The target is an anti-sigma factor antagonist from Streptomyces.

Target sequence: MGTELHIDVLAGIRPVLVRMRGELDLHTCPEVIAALAPLAALPLEVDLGPLSFLDSSGIGTLLALRADAVRAGGGLRVVACSPLVARTLDVAGCRQVLTGP

Starting binder sequence: SELSFDETLDLIEEMLDNSSKRIKKSDFLSEEKKEKLLKQIKDIKEKVKEAKEEGDEEKLKKVKKLFFEFVFNIFNVIQEQKEERRRRQ

Structure prediction before any mutation:
Amino acid sequence: MGTELHIDVLAGIRPVLVRMRGELDLHTCPEVIAALAPLAALPLEVDLGPLSFLDSSGIGTLLALRADAVRAGGGLRVVACSPLVARTLDVAGCRQVLTGP
Amino acid sequence: SELSFDETLDLIEEMLDNSSKRIKKSDFLSEEKKEKLLKQIKDIKEKVKEAKEEGDEEKLKKVKKLFFEFVFNIFNVIQEQKEERRRRQ
């Protein structure tokens, strides 16, 4: 279906910086899981600034990865996002959970 | 920066519509899983309509809770399908 996501991981620093560009949806969620699940024990900062589309599947994926990260002793925090993505997270009731300390 | 009552409901409805479109087009999800997710979307959209018509803040809170639950459910359904598909390959 033509949706694309590009994930750039700067794993040599702490917190590990993850940058996502493109669309995070039902089709691209597996790429996010594959990239971030192995890093669950590390402190992760996620930059969604270049993300152009985020749907319910994408939000669910981020929440699940954060929950796994917390259980593994790491963390996942969204440190940047567009105003639209921020409103989307707010509406889903998870902006504070994902962007807070 | 804060969304109004109506803007919040409109955005939830838009997100549900986008999810519905992606679910219907999916080659990945089984028909059973599609049907369950689409039913959940339909039920939430009925609550959105009620909240809009009544202007009731309590109904908005309920819609937001149901939408949050949907967000987790769709992730779980995707993982279940991924595991089932892996086993058949």

All structures and binding effects described here are computed predictions, not measurements.

## Mutant 1: K64L

K64, in binder helix 3, grazes target V91. Would K64L be an upgrade on the starting binder, our first working design?

Prediction: No, a downgrade. Leucine also only grazes V91. Binder F28 and K82 gain contacts with target P30 and I33, so the contacts leave the decline unexplained.

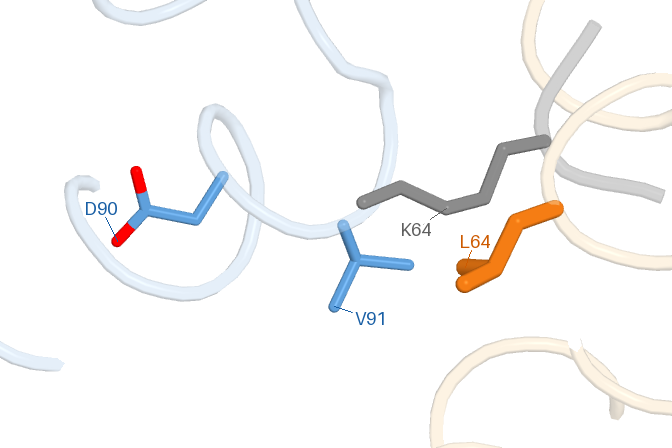
K64L near target D90 and V91, with the old side chain gray, the new one orange and target residues blue. In every panel, a dashed line is a polar contact in that particular model; the discussion ignores those that don't recur across predictions.

## Mutant 2: V71F

V71, in helix 3, rests against target S56 and I59. How does V71F change affinity?

Prediction: Affinity rises. The ring keeps both contacts and reaches target L63 and A92, probably filling hydrophobic space that valine leaves empty. V71F joins the working design.

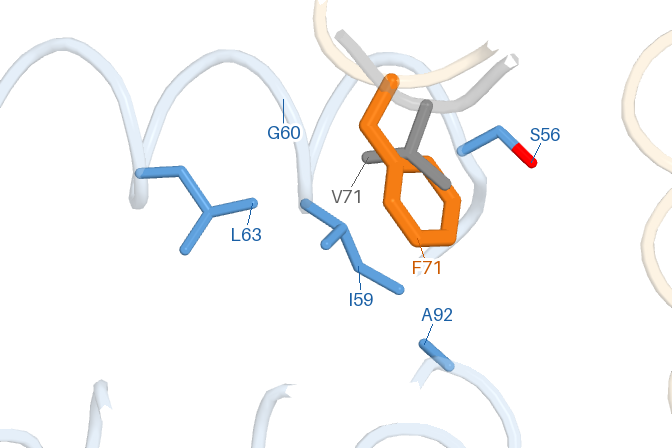
V71F among target S56, I59, L63 and A92.

## Mutant 3: S19A

S19, in helix 1, hydrogen-bonds to target S56. Is binding diminished by S19A?

Prediction: Yes, greatly. Alanine has no hydroxyl and only brushes S56. Helix 3 gains some packing, which apparently cannot make up for the hydrogen bond.

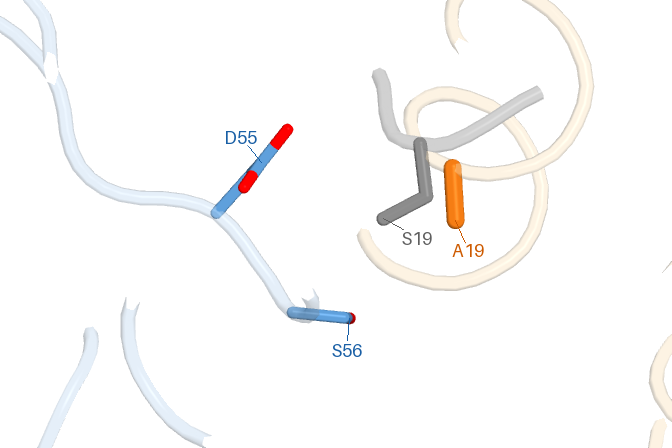
S19A beside target D55 and S56.

## Mutant 4: N18K

N18, in helix 1, lightly touches target F53. Can N18K out-bind the working design?

Prediction: No, it falls short. Lysine lies more fully against F53, so added contact alone is no guarantee of improvement. The cause is unclear.

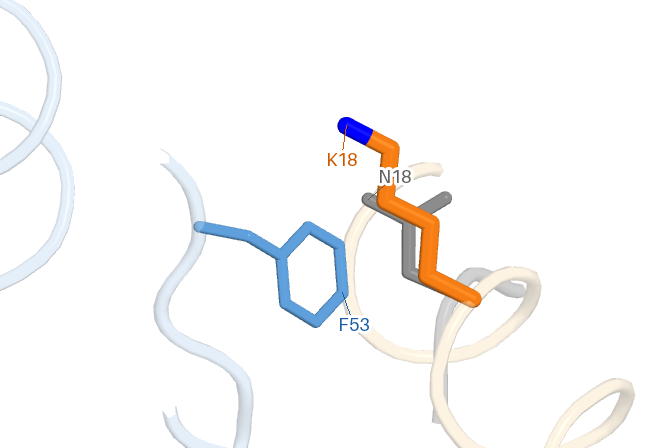
N18K beside target F53.

## Mutant 5: N18G/I23F/I74G

In helix 1, N18 and I23 skim target F53 and L26; in helix 3, I74 meets target S57. Would N18G/I23F/I74G hurt the binder's grip?

Prediction: Yes, severely, and no reliable pose emerges. Two glycines may destabilize the helices and remove packing, but no single replacement can be blamed.

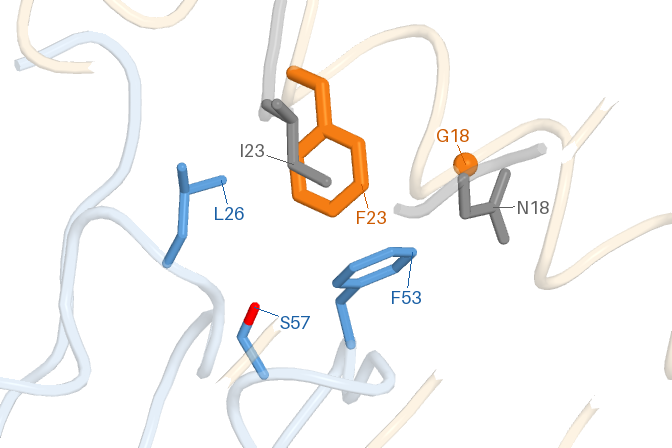
I23F and N18G, with target L26, F53 and S57.

## Mutant 6: F71L

F71 contacts target S56, I59, L63 and A92. Would swapping in F71L be an upgrade?

Prediction: No, a downgrade. Leucine, like valine earlier, misses A92, and binder F75 loses target G60. Despite new contacts from binder I78 and Q79, the smaller side chain seems to underfill the site.

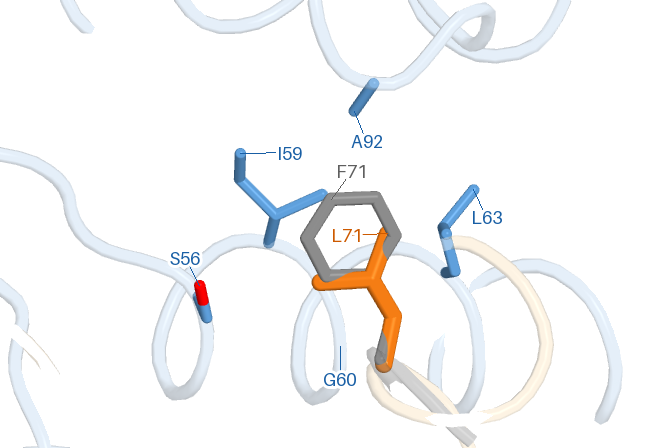
F71L among target S56, I59, L63 and A92.

## Mutant 7: F70N

F70, in helix 3, leans on target S56. What does F70N do to affinity?

Prediction: Affinity holds about steady. Asparagine makes no lasting target contact, but binder I74 picks up S56 and may compensate. The working design keeps F70.

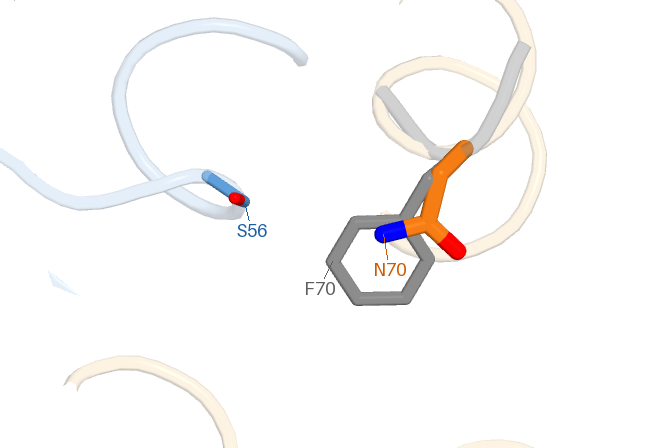
F70N near target S56.

## Mutant 8: L11E

L11, in helix 1, lies against target R87 and V91. Is binding diminished by L11E?

Prediction: No, it is enhanced. Glutamate keeps V91 and gives up the packing against R87. Its negative charge plausibly suits that nearby arginine, although no salt bridge appears in this model. L11E is carried forward.

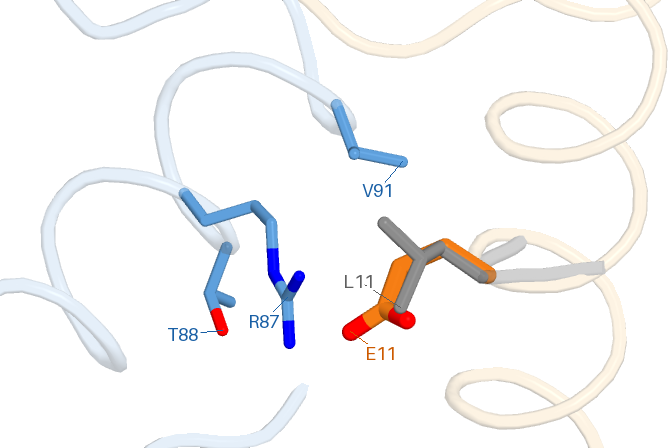
L11E near target R87, T88 and V91.

## Mutant 9: F71L

F71 still touches target S56, I59, L63 and A92. With E11 present, can F71L out-bind the working design?

Prediction: No, it falls short. Binder Q79 gains target I33, but leucine again misses A92, supporting the idea that the ring's reach matters.

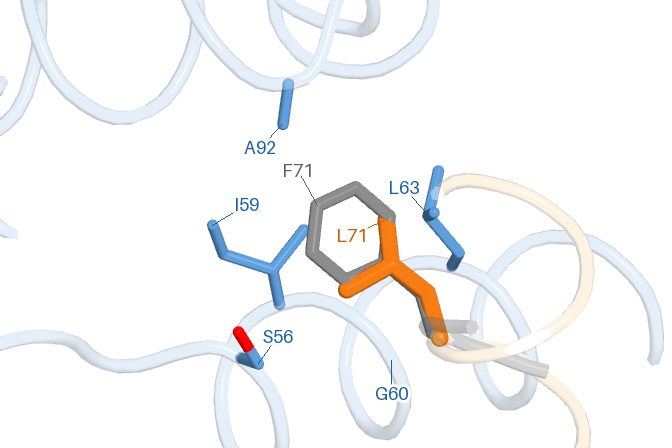
F71L in the E11 binder, with target S56, I59, L63 and A92.

## Mutant 10: I12K

I12, in helix 1, makes only glancing contact with target V91. Would I12K hurt the grip?

Prediction: No, it would improve it. Lysine hydrogen-bonds to the V91 backbone, a likely source of the gain. Other contacts shift too: binder M15, for example, moves from target T88 to A92, and binder F68 reaches target G93. I12K is kept.

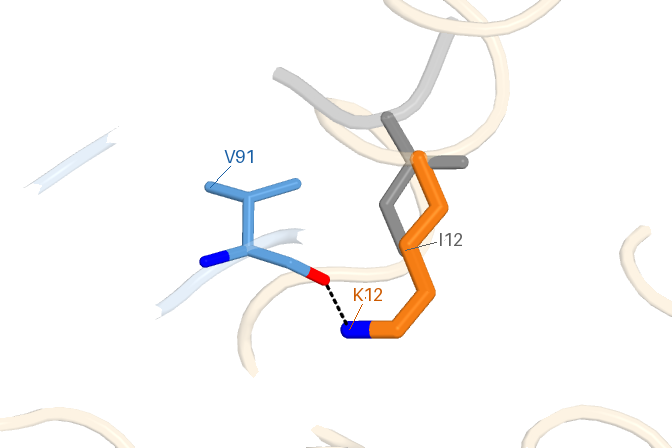
I12K beside target V91.

## Mutant 11: T8L/F72Y/F75Y

Binder T8 touches target V91. In helix 3, F72 covers target L63 and A64, and F75 covers target I33, T61 and A64. Would T8L/F72Y/F75Y be an upgrade?

Prediction: Yes, an upgrade. Both tyrosines preserve the ring contacts, L8 only grazes V91, and binder M15 regains target T88. The contacts do not reveal which replacement helps. All three enter the working design.

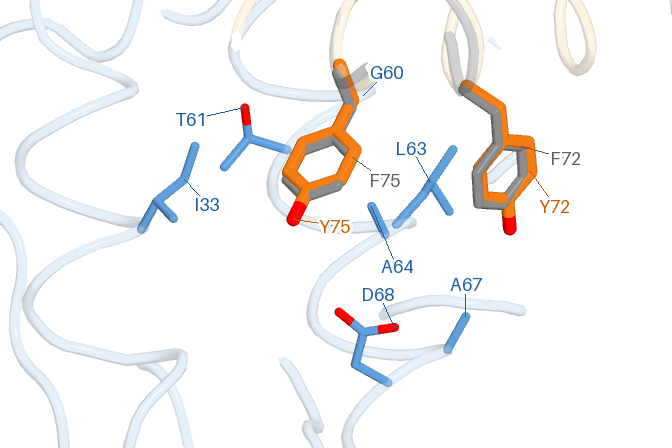
F75Y and F72Y, with target I33, T61, L63 and A64.

## Mutant 12: F70Q/F71L/Y72E

Binder F70 touches target S56, F71 spans target S56, I59, L63 and A92, and Y72 covers L63 and A64. How does affinity respond to F70Q/F71L/Y72E?

Prediction: Affinity falls sharply, with no trustworthy pose. F71L is unfavorable alone; removing two more rings and putting a charge by L63 may compound the loss.

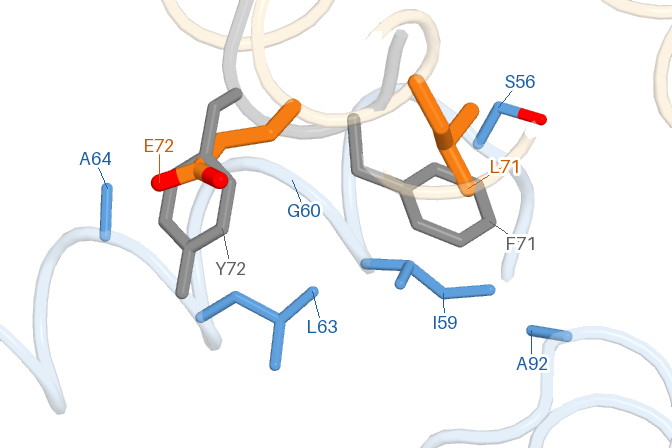
F71L and Y72E laid onto the earlier design's pose, with target I59, L63, A64 and A92.

## Mutant 13: I74L

Binder I74 sits against target S57. Is binding diminished by I74L?

Prediction: No, it is essentially unchanged. Leucine shifts to target S56, binder F70 loses that contact, and binder R22 gains a salt bridge with target D55. These changes may cancel out. I74 stays.

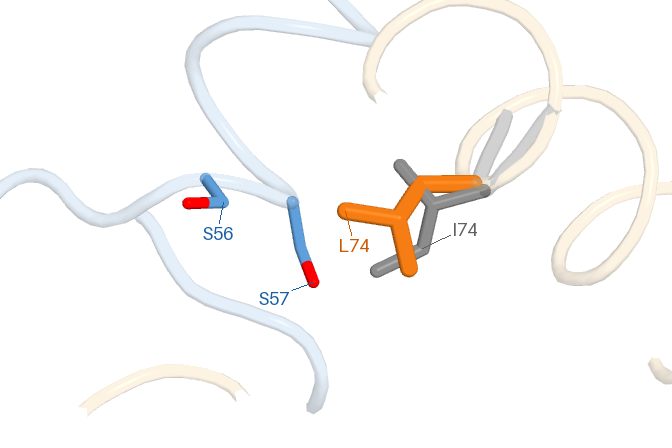
I74L beside target S56 and S57.

## Mutant 14: K24R

K24, in helix 1, has no lasting target contact. Can K24R out-bind the working design?

Prediction: No, it roughly ties. Arginine keeps the charge and likewise stays clear of the target, so little change is expected. K24 stays.

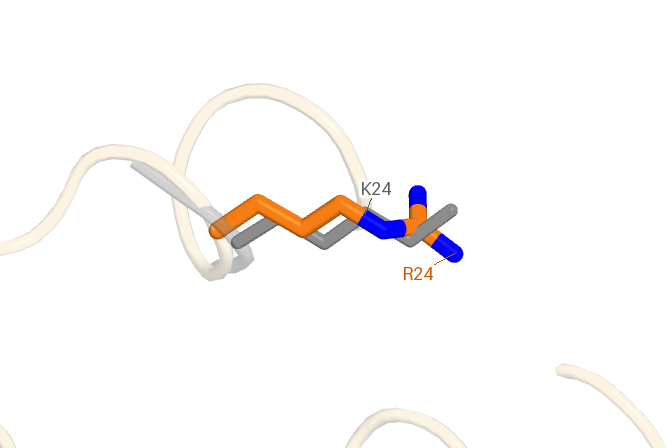
K24R, with no target residue close enough to draw.

## Mutant 15: D56S

D56, in a binder loop, makes no steady contact with the target. Would D56S hurt the grip?

Prediction: No, binding should hold steady. Serine also sits away from the interface, and a new contact between binder F28 and target P30 brings no clear benefit. D56 stays.

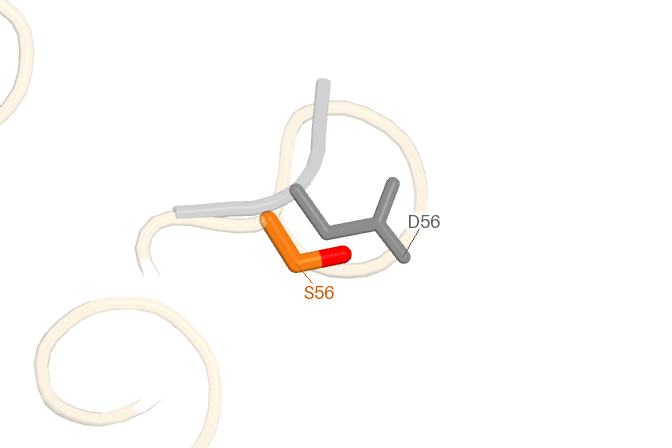
D56S, with no target residue near enough to show.

## Mutant 16: L3K/Y75F/Q79N

Binder loop residue L3 brushes target R87 and V91. In helix 3, Y75 covers target I33, T61 and A64, and Q79 touches I33. Would L3K/Y75F/Q79N be an upgrade?

Prediction: No, more of a wash. K3 leaves the target and N79 only skims I33, while F75 adds target G60 and binder F28 and I78 gain contacts. Either ring seems workable at 75, though offsetting effects are possible. The working design is unchanged.

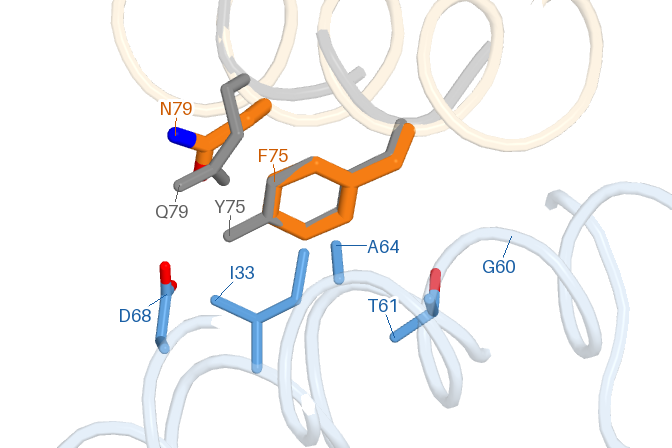
Y75F and Q79N, with target I33, G60, T61 and A64.

## Mutant 17: R22G/F70T/F71S

R22, in helix 1, forms a salt bridge with target D25 and lies against target F53. Binder F70 and F71 share target S56, and F71 also reaches I59, L63 and A92. What happens to affinity with R22G/F70T/F71S?

Prediction: Affinity drops steeply, and the binder cannot be placed with confidence. Losing a salt bridge and two rings together probably removes too much of the interface.

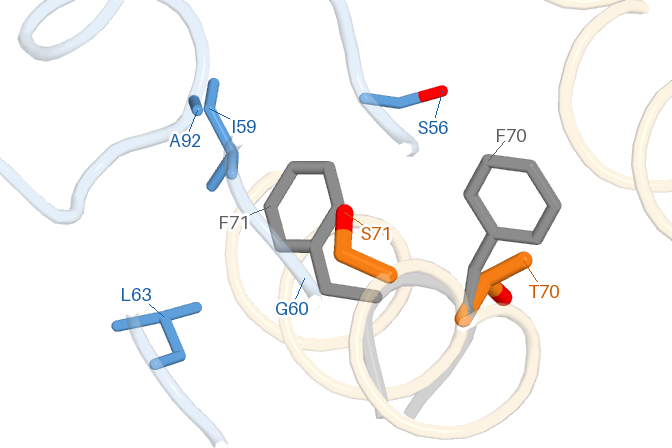
F71S and F70T, with target S56, I59, L63 and A92.

## Mutant 18: R22I/L29F/Q79E

Binder R22 engages target D25 and F53, loop residue L29 touches target L26, and Q79 touches target I33. Is binding diminished by R22I/L29F/Q79E?

Prediction: Yes, diminished. F29 and E79 keep those partners, but I22 contacts only target D55. The lost salt bridge is a plausible cause, though R22I is not tested alone.

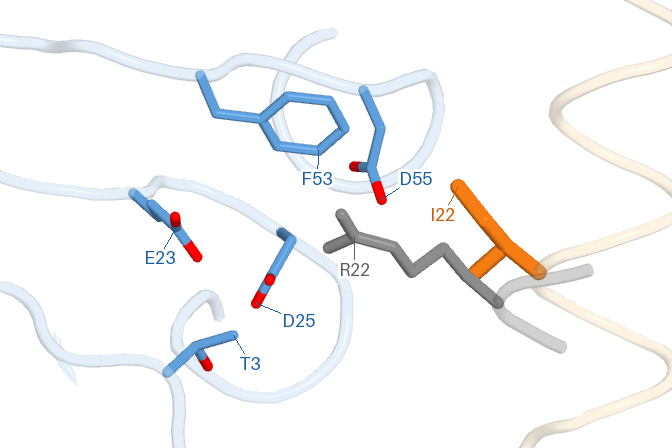
R22I near target E23, D25, F53 and D55.

## Mutant 19: Y75L

Binder Y75 lies across target I33, T61 and A64. Can Y75L out-bind the working design?

Prediction: No, it falls far short. The binder adopts a different pose, with leucine against target I7, D8 and V9. Since both phenylalanine and tyrosine support the original pose, a broad ring here probably helps anchor it.

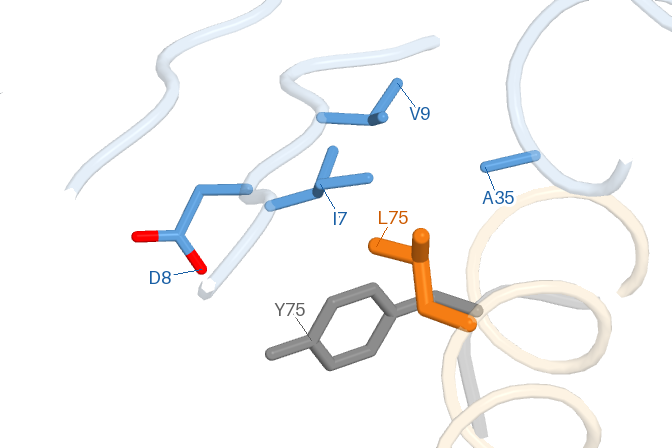
Y75L with the old binder laid onto the new pose, near target I7, D8 and V9.

## What the target wants

The best design is mutant 11, which carries T8L/L11E/I12K/V71F/F72Y/F75Y. It is predicted to bind far better than the starting binder, with a confidently modelled interface.

Final binder sequence: SELSFDELLDEKEEMLDNSSKRIKKSDFLSEEKKEKLLKQIKDIKEKVKEAKEEGDEEKLKKVKKLFFEFFYNIYNVIQEQKEERRRRQ

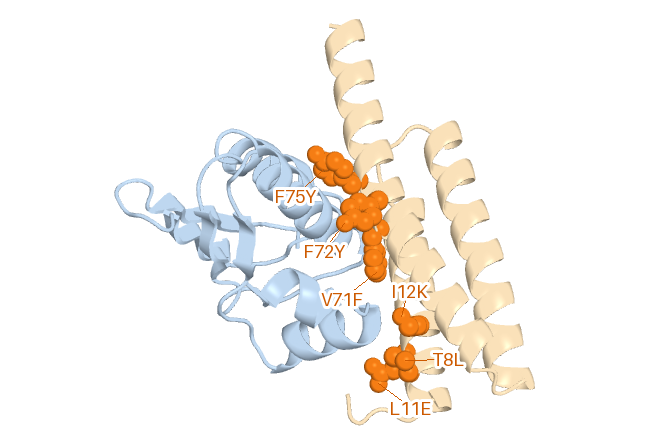
The final complex, with the target pale blue, the binder pale orange and side chains that differ from the start as orange spheres.

The predictions favor aromatic rings along binder helix 3. Phenylalanine at 71 outperforms valine and leucine, bridging target I59, L63 and A92. Position 75 suits tyrosine or phenylalanine over target I33, T61 and A64. Binder F68 and Y72 add cover around target L63, although neither is tested alone.

Along helix 1, the predictions favor well-placed polar groups: serine at 19 for target S56, lysine at 12 for the target V91 backbone, and glutamate at 11, which forms a salt bridge with target R87 in the final model. Arginine at 22, paired with target D25, also looks worth keeping, though it is only ever replaced in combination.

Binder positions 24 and 56 tolerate the replacements tried, as do 70 and 74 with asparagine and leucine respectively. The predictions argue against shrinking the rings at 71 or 75, removing the S19 hydroxyl, introducing N18K or K64L, and stripping several interface side chains at once.